# Editing a minibinder against a SnoaL-like domain protein

The target was a SnoaL-like domain protein from Rosistilla oblonga.

Target sequence: MSQFSDSPLLQKTREFVERVVNKGEFVEVMQDYFDDNEYVQIEGDGRTLNSKQEIIDFEVDALKSVTKYHGGTIGAIGVAQDDGNGNGVTMAEYSFSYDTTDGKTVVLEETQIAKWKNGKMVYNRYYFNPNA

Starting minibinder: MSAAEAIEEAEGFDPDDPESLVDAAHILAKFYYNKGDAGFDEEDREAFIELLREMIEHLEEFGLDGPAEQAARLLARVQ

Structure prediction before any mutation:
Amino acid sequence: MSQFSDSPLLQKTREFVERVVNKGEFVEVMQDYFDDNEYVQIEGDGRTLNSKQEIIDFEVDALKSVTKYHGGTIGAIGVAQDDGNGNGVTMAEYSFSYDTTDGKTVVLEETQIAKWKNGKMVYNRYYFNPNA
Amino acid sequence: MSAAEAIEEAEGFDPDDPESLVDAAHILAKFYYNKGDAGFDEEDREAFIELLREMIEHLEEFGLDGPAEQAARLLARVQ
């Protein structure tokens, strides 16, 4: 079994998830990790977002209603493929919670499958618990 | 939208209206996260930073912790 601690994409995935969950850098990671030209995202409900700009716009709009970020937990992180040149497939499991302007607390439990090309994410598929 | 246009629109905020503050911060965030540093000349960057600092102060005065933290992260990236 290969030493997964040697995977550059695994290391980038740890950094990505740390920035999201523990630092609340939701949009900043999109700016830094998503490919400018070839980016597709599939949400947990099956909706597709077909560009980096579209997902950034969506997330900035969604953050407008967030009144408090509570952080969360980081679960399993893995690499399925890594060619050592920035191409591969990773996965990450995490959760976080936040309060919204309507006075509710939202908990999101999410798993991300990411495909990478030349060191940037070109595809993300999210799976989540709809009853969290 | 240009940097100058985003700044002009956001400068129209009402400092006594928390919804207006959040709307203005949102305009600045959308501009920067899409355009990055390439969206600015130096004078526009300085104006953007100054406006964002003013808005953070107002957001904090209203106790809007979420929006204030979001604006502070944006400021840290622009500086």

All structures and binding effects described here were computed, and none was measured in an experiment.

## Design 1: Y33→R

Binder Y33, in helix 2, lay against target V27 and E28 and hydrogen-bonded to E28. Replacing it with arginine was predicted to destabilize the complex greatly relative to the starting design, which remained the current lead. The variant could not be placed reliably on the target. A flexible, charged chain was probably a poor substitute for the ring, even beside an acidic residue.

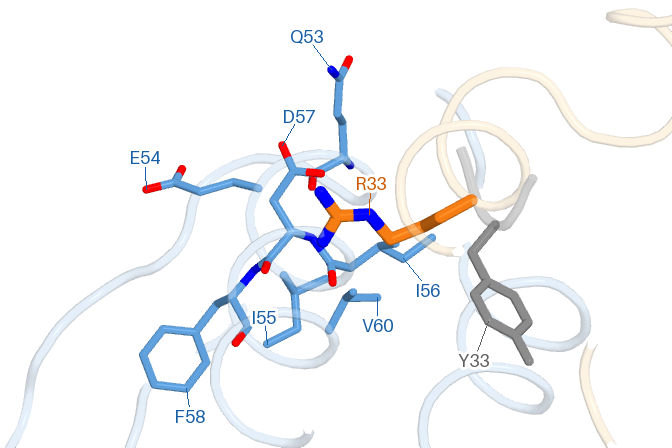
Y33→R overlaid on the earlier pose near target Q53, I56, D57 and V60, with the old side chain gray, the new one orange and target residues blue. Dashes in these pictures mark polar contacts in a single prediction; some don't hold up in repeat predictions, and the text doesn't count them.

## Design 2: Y32→R

The neighboring binder residue, Y32, made a backbone hydrogen bond to target Q31. Arginine here was expected to leave affinity about the same and was not kept. R32 only grazed Q31, and binder R73 lost its salt bridge to target E28. New contacts may have compensated, including a salt bridge from binder K30 to target D57 and a backbone hydrogen bond from binder Y33 to Q31.

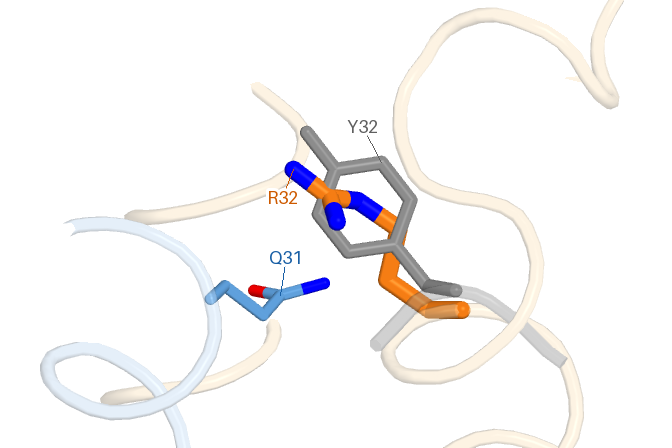
Y32→R beside target Q31.

## Design 3: V22→E

Binder V22, in helix 2, rested against target K64. Glutamate in its place was expected to reduce affinity, so valine stayed. Despite the opposite charges, E22 formed no lasting contact with K64. Binder Q70 also let go of target L63, and binder R73 traded its salt bridge for a hydrogen bond to the backbone of target K23. Placing an unpaired charge beside the interface may have been costly.

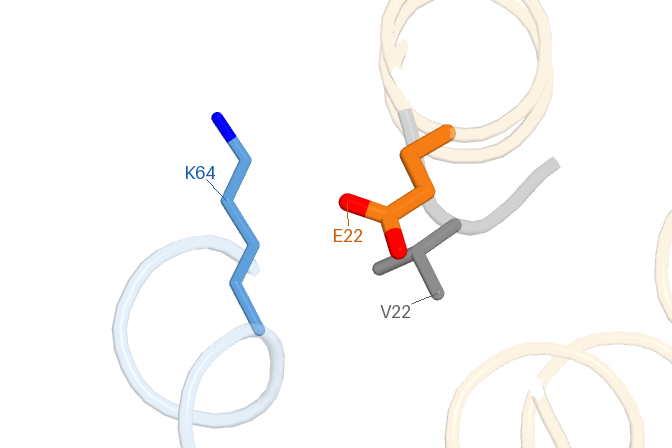
V22→E beside target K64.

## Design 4: Y32→M

Methionine replaced binder Y32, the backbone hydrogen-bond partner of target Q31. This edit was predicted to destabilize the complex severely and was dropped. M32 hardly reached Q31, while binder Y33 picked up a backbone hydrogen bond to it. Much the same had happened with arginine at no apparent cost, so the contacts did not explain the difference.

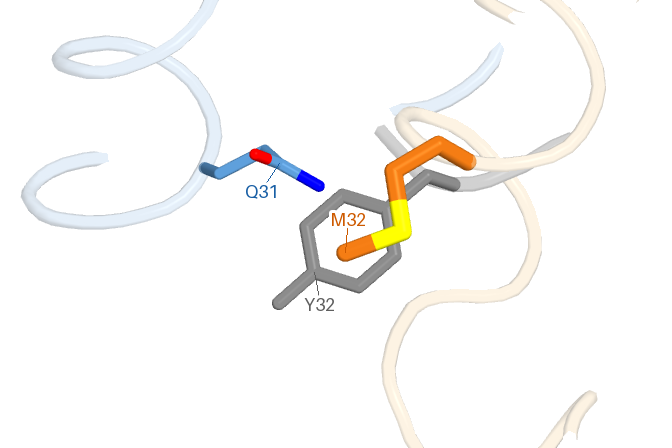
Y32→M with target Q31.

## Design 5: R77→L

In helix 4, binder R77 lay against target E28, hydrogen-bonded to Q31 and formed a salt bridge with D32, although it also sat near the positive target R19. With leucine there, affinity was expected to fall sharply, and the current lead stood. No dependable binding arrangement emerged. Leucine could supply neither charge nor side-chain hydrogen bonds, and that loss likely outweighed any relief from repulsion.

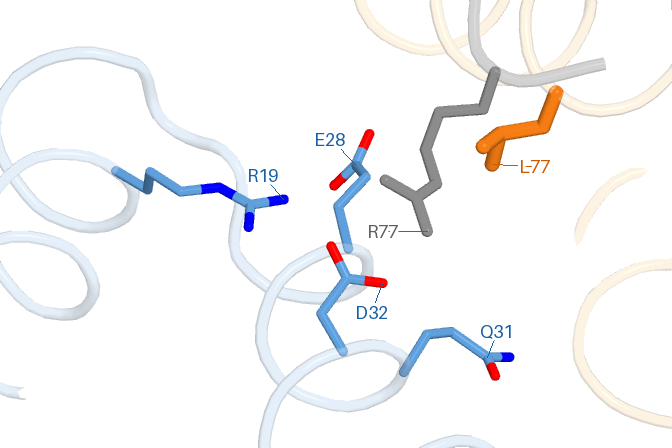
R77→L among target R19, E28, Q31 and D32.

## Design 6: Y32→L + Q70→S

This design changed binder Y32, with its backbone hydrogen bond to target Q31, and binder Q70 in helix 4, which touched target L63 and hydrogen-bonded to its backbone. Together the edits were predicted to destabilize the complex greatly, and neither was retained. The binder's placement was uncertain. Serine may have been too short to reach L63, but neither edit was tested alone, so the blame could not be assigned.

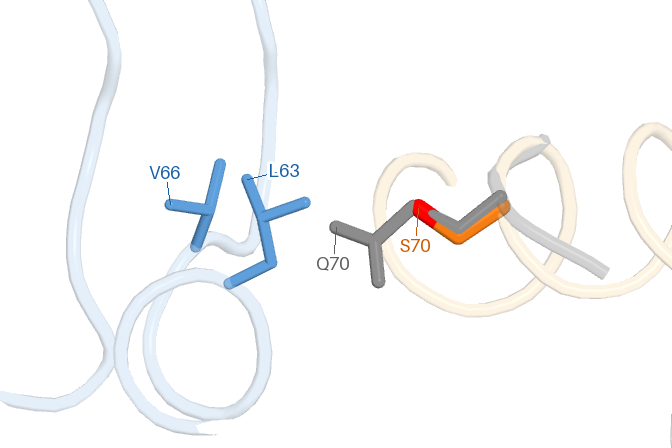
Q70→S near target L63 and V66.

## Design 7: R73→E

Binder R73, in helix 4, leaned on target E28 and formed a salt bridge with it. Reversing its charge was expected to reduce affinity substantially, so arginine stayed. E73 put a negative charge close to E28, and binder Q70 lost its packing against target L63. Repulsion seemed a likelier cause than the missing salt bridge alone, which design 2 had lost without a net penalty.

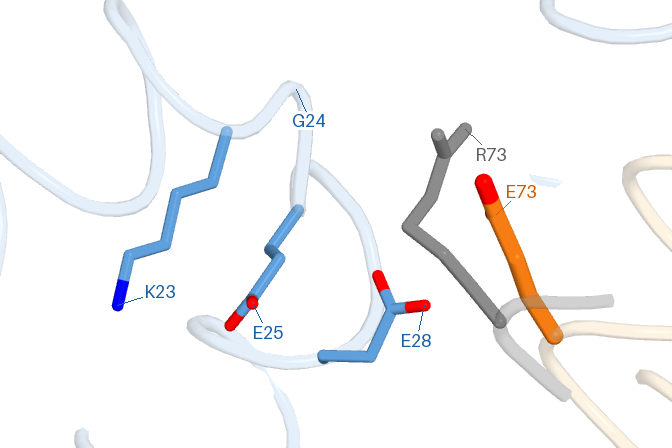
R73→E with target K23, G24, E25 and E28.

## Design 8: L64→S + P67→Q

Binder L64, in the loop before helix 4, had no persistent target contact, and binder P67, early in that helix, only brushed target V66. The paired edits were predicted to stabilize the complex, and this design became the current lead. S64 now sat against target T67, while Q67 lightly touched target K64 and V66. The new loop contact may have helped, or removing proline may have let the helix settle differently, but the two effects could not be separated.

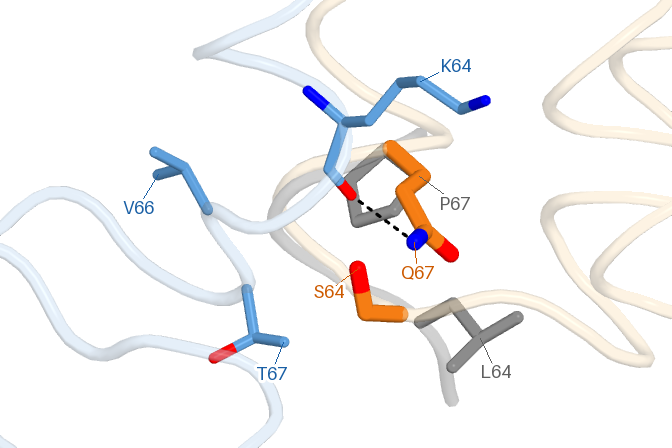
L64→S + P67→Q near target K64, V66 and T67.

## Design 9: K30→E

Binder K30, in helix 2, stretched across target D57 and V60 and formed a salt bridge with D61. A large reduction in affinity was expected from glutamate, and the edit was discarded. The modelled placement was too uncertain to give new contacts. Most plausibly, an acid facing these aspartates turned attraction into repulsion.

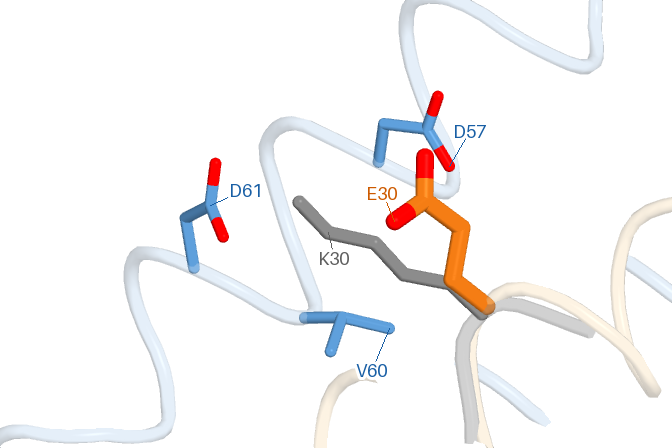
K30→E superimposed on the earlier pose, with target D57, V60 and D61.

## Design 10: Y33→F

In the current lead, binder Y33 contacted target V27, E28 and Q31 and hydrogen-bonded to E28. Phenylalanine removed just the hydroxyl. The edit was predicted to destabilize the complex severely, so tyrosine stayed. No trustworthy bound structure was obtained. Taken with the arginine result, this suggested that the site favored a ring with a polar tip.

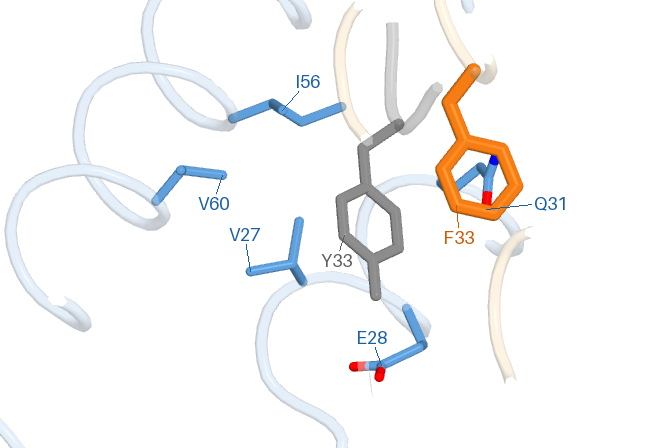
Y33→F overlaid on the earlier pose, with target V27, E28, Q31, I56 and V60.

## Design 11: Q67→Y

Binder Q67 made only glancing contact with target K64 and V66. Expected affinity was essentially unchanged with tyrosine, and glutamine was retained. Y67 lay against K64 and hydrogen-bonded to its backbone. However, binder S64 and G66 lost their contacts with target T67, and binder H26 no longer packed against target D61. The gains and losses may have cancelled.

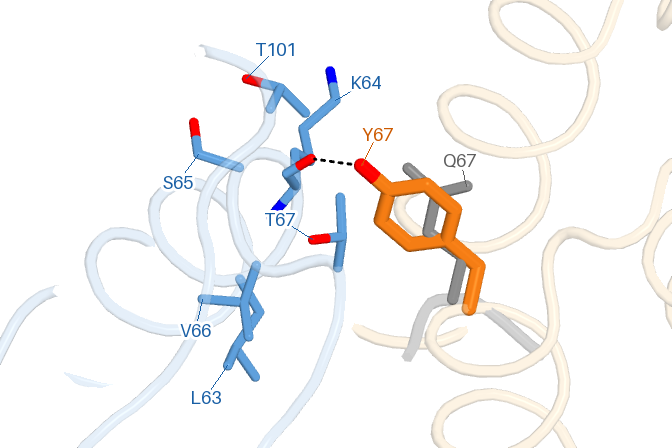
Q67→Y beside target L63 through T67 and T101.

## Design 12: G36→A

Binder G36, in the loop after helix 2, scarcely met target Q31. Adding a methyl group was predicted to destabilize the complex greatly, and the edit was not carried forward. The variant had no well-defined position on the target. Glycine's faint contact did not explain so large an effect, though the loop may have needed its small size or its access to unusual backbone angles.

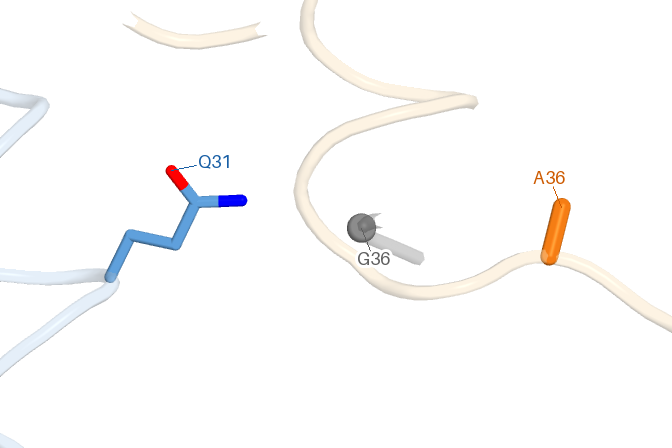
G36→A placed on the earlier pose beside target Q31.

## Design 13: V22→G

This edit removed the side chain of binder V22, which rested on target K64. No appreciable change in affinity was expected, and the current lead kept valine. G22 barely reached K64, so the valine's packing appeared dispensable. That suggested the penalty in design 3 came from introducing glutamate more than from losing valine.

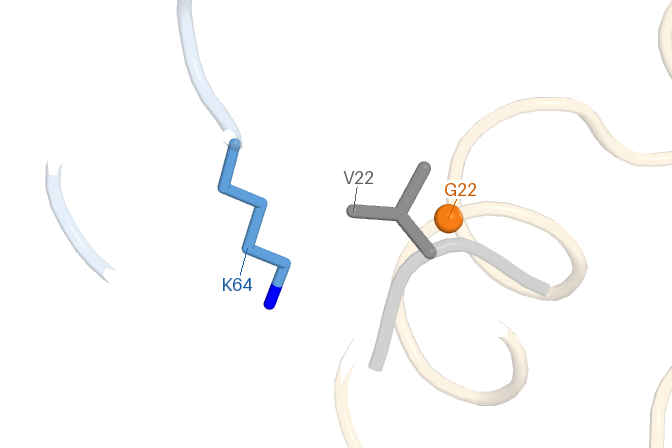
V22→G with target K64.

## Design 14: D23→K + Y32→N

Both edits fell in helix 2, where binder D23 formed a salt bridge with target K64 and binder Y32 made its backbone hydrogen bond to target Q31. The combination was expected to reduce affinity sharply and was set aside. No reliable complex was modelled. Lysine facing lysine was a plausible cause, but position 32 had already been sensitive to methionine, so either edit could have been responsible.

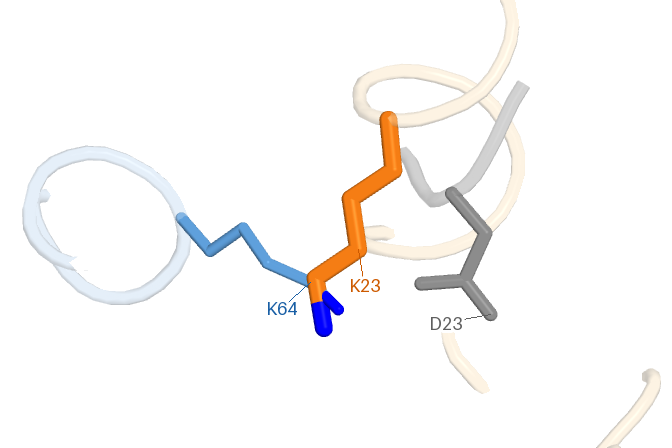
D23→K superimposed on the earlier pose beside target K64.

## Design 15: G66→F

Binder G66, early in helix 4, met target T67 through a hydrogen bond between their backbones. Phenylalanine was predicted to stabilize the complex, and it joined S64 and Q67 in the current lead. F66 preserved that bond and settled against target L63, V66, T67 and Y69. Binder Q67 gained hydrogen bonds to the backbones of target L63 and V66, while binder Q70 left L63 and binder R73 lost its packing against target E28. The ring probably helped by covering a largely nonpolar patch that glycine had left open.

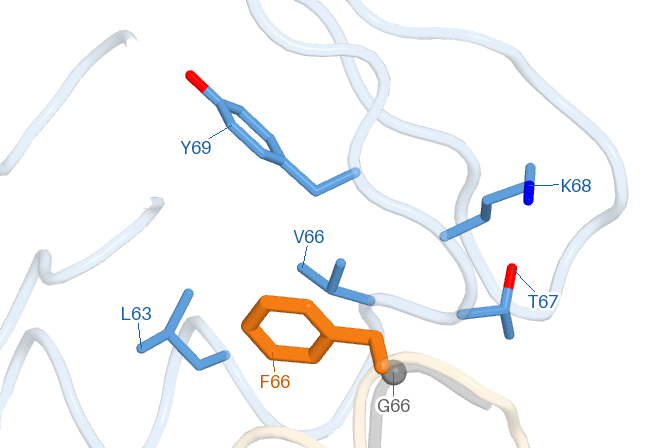
G66→F among target L63, V66, T67, K68 and Y69.

## Design 16: L21→I

Binder L21, in helix 2, had no sustained contact with the target. Isoleucine was predicted neither to stabilize nor to destabilize the complex appreciably, and it was not adopted. I21 also stayed clear of the target. Elsewhere, binder Y33 lost its hydrogen bond to target E28, and target T67 lost its contact with binder S64 and its backbone bond to binder F66. Those losses carried no evident cost, so the E28 hydrogen bond alone may not have explained design 10.

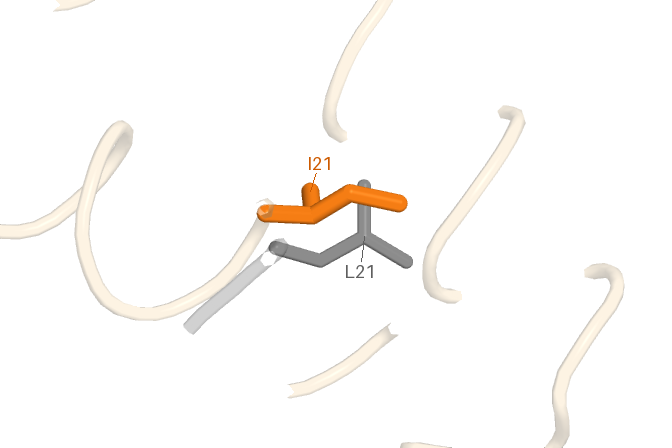
L21→I, with no target residue near enough to be drawn.

## Design 17: H26→A

In the current lead, binder H26 in helix 2 lay against target V60 and K64 and hydrogen-bonded to the V60 backbone. Trimming it to alanine was expected to enhance affinity, and the edit was kept. A26 retained only the contact with K64, so the contacts did not account for the gain. Alanine's strong helix preference, or less crowding between the facing helices, may have contributed.

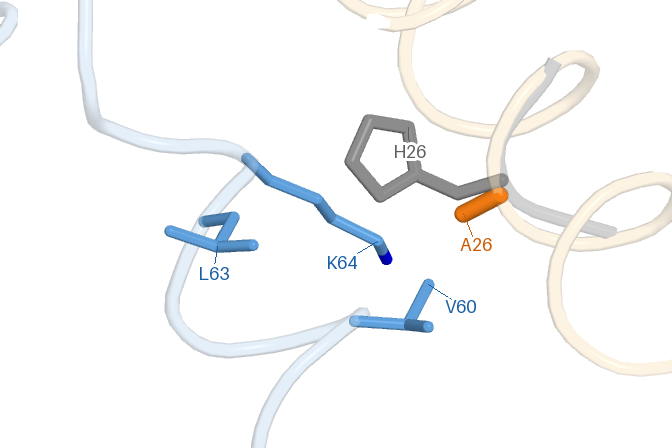
H26→A near target V60, L63 and K64.

## The final design and what this target favored

Design 17 was the best overall, carrying H26→A + L64→S + G66→F + P67→Q. Together these edits were expected to enhance affinity greatly over the start, and the interface was modelled with confidence.

Final sequence: MSAAEAIEEAEGFDPDDPESLVDAAAILAKFYYNKGDAGFDEEDREAFIELLREMIEHLEEFGSDFQAEQAARLLARVQ

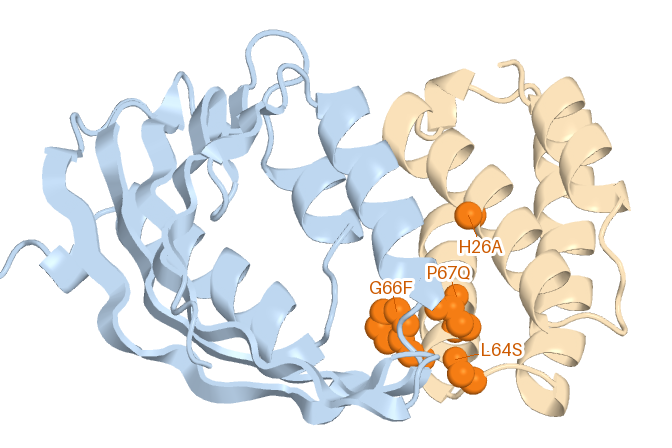
The whole final complex, with the target pale blue, the binder pale orange and side chains that differ from the start as orange spheres.

The predictions favored a binder that complemented the target's charges. Positive binder residues K30, R73 and R77 paired with target D61, E28 and D32, respectively, while acidic binder D23 paired with target K64. In helix 2, tyrosine was preferred at position 33, against target V27, E28, Q31 and I56, and the polar binder N34, never edited, hydrogen-bonded to target D57. Alanine suited binder position 26 better than histidine.

Around the start of helix 4, the predictions favored an aromatic ring at binder position 66, covering target F26, L63 and V66 through Y69. They also favored the polar binder pair S64 and Q67, with serine against target T67 and glutamine hydrogen-bonding to the target backbone.

The edits to avoid, by these predictions, were acids at binder positions 22, 30 and 73, leucine at 77, arginine or phenylalanine at 33, methionine at 32, and alanine in place of the loop glycine at 36.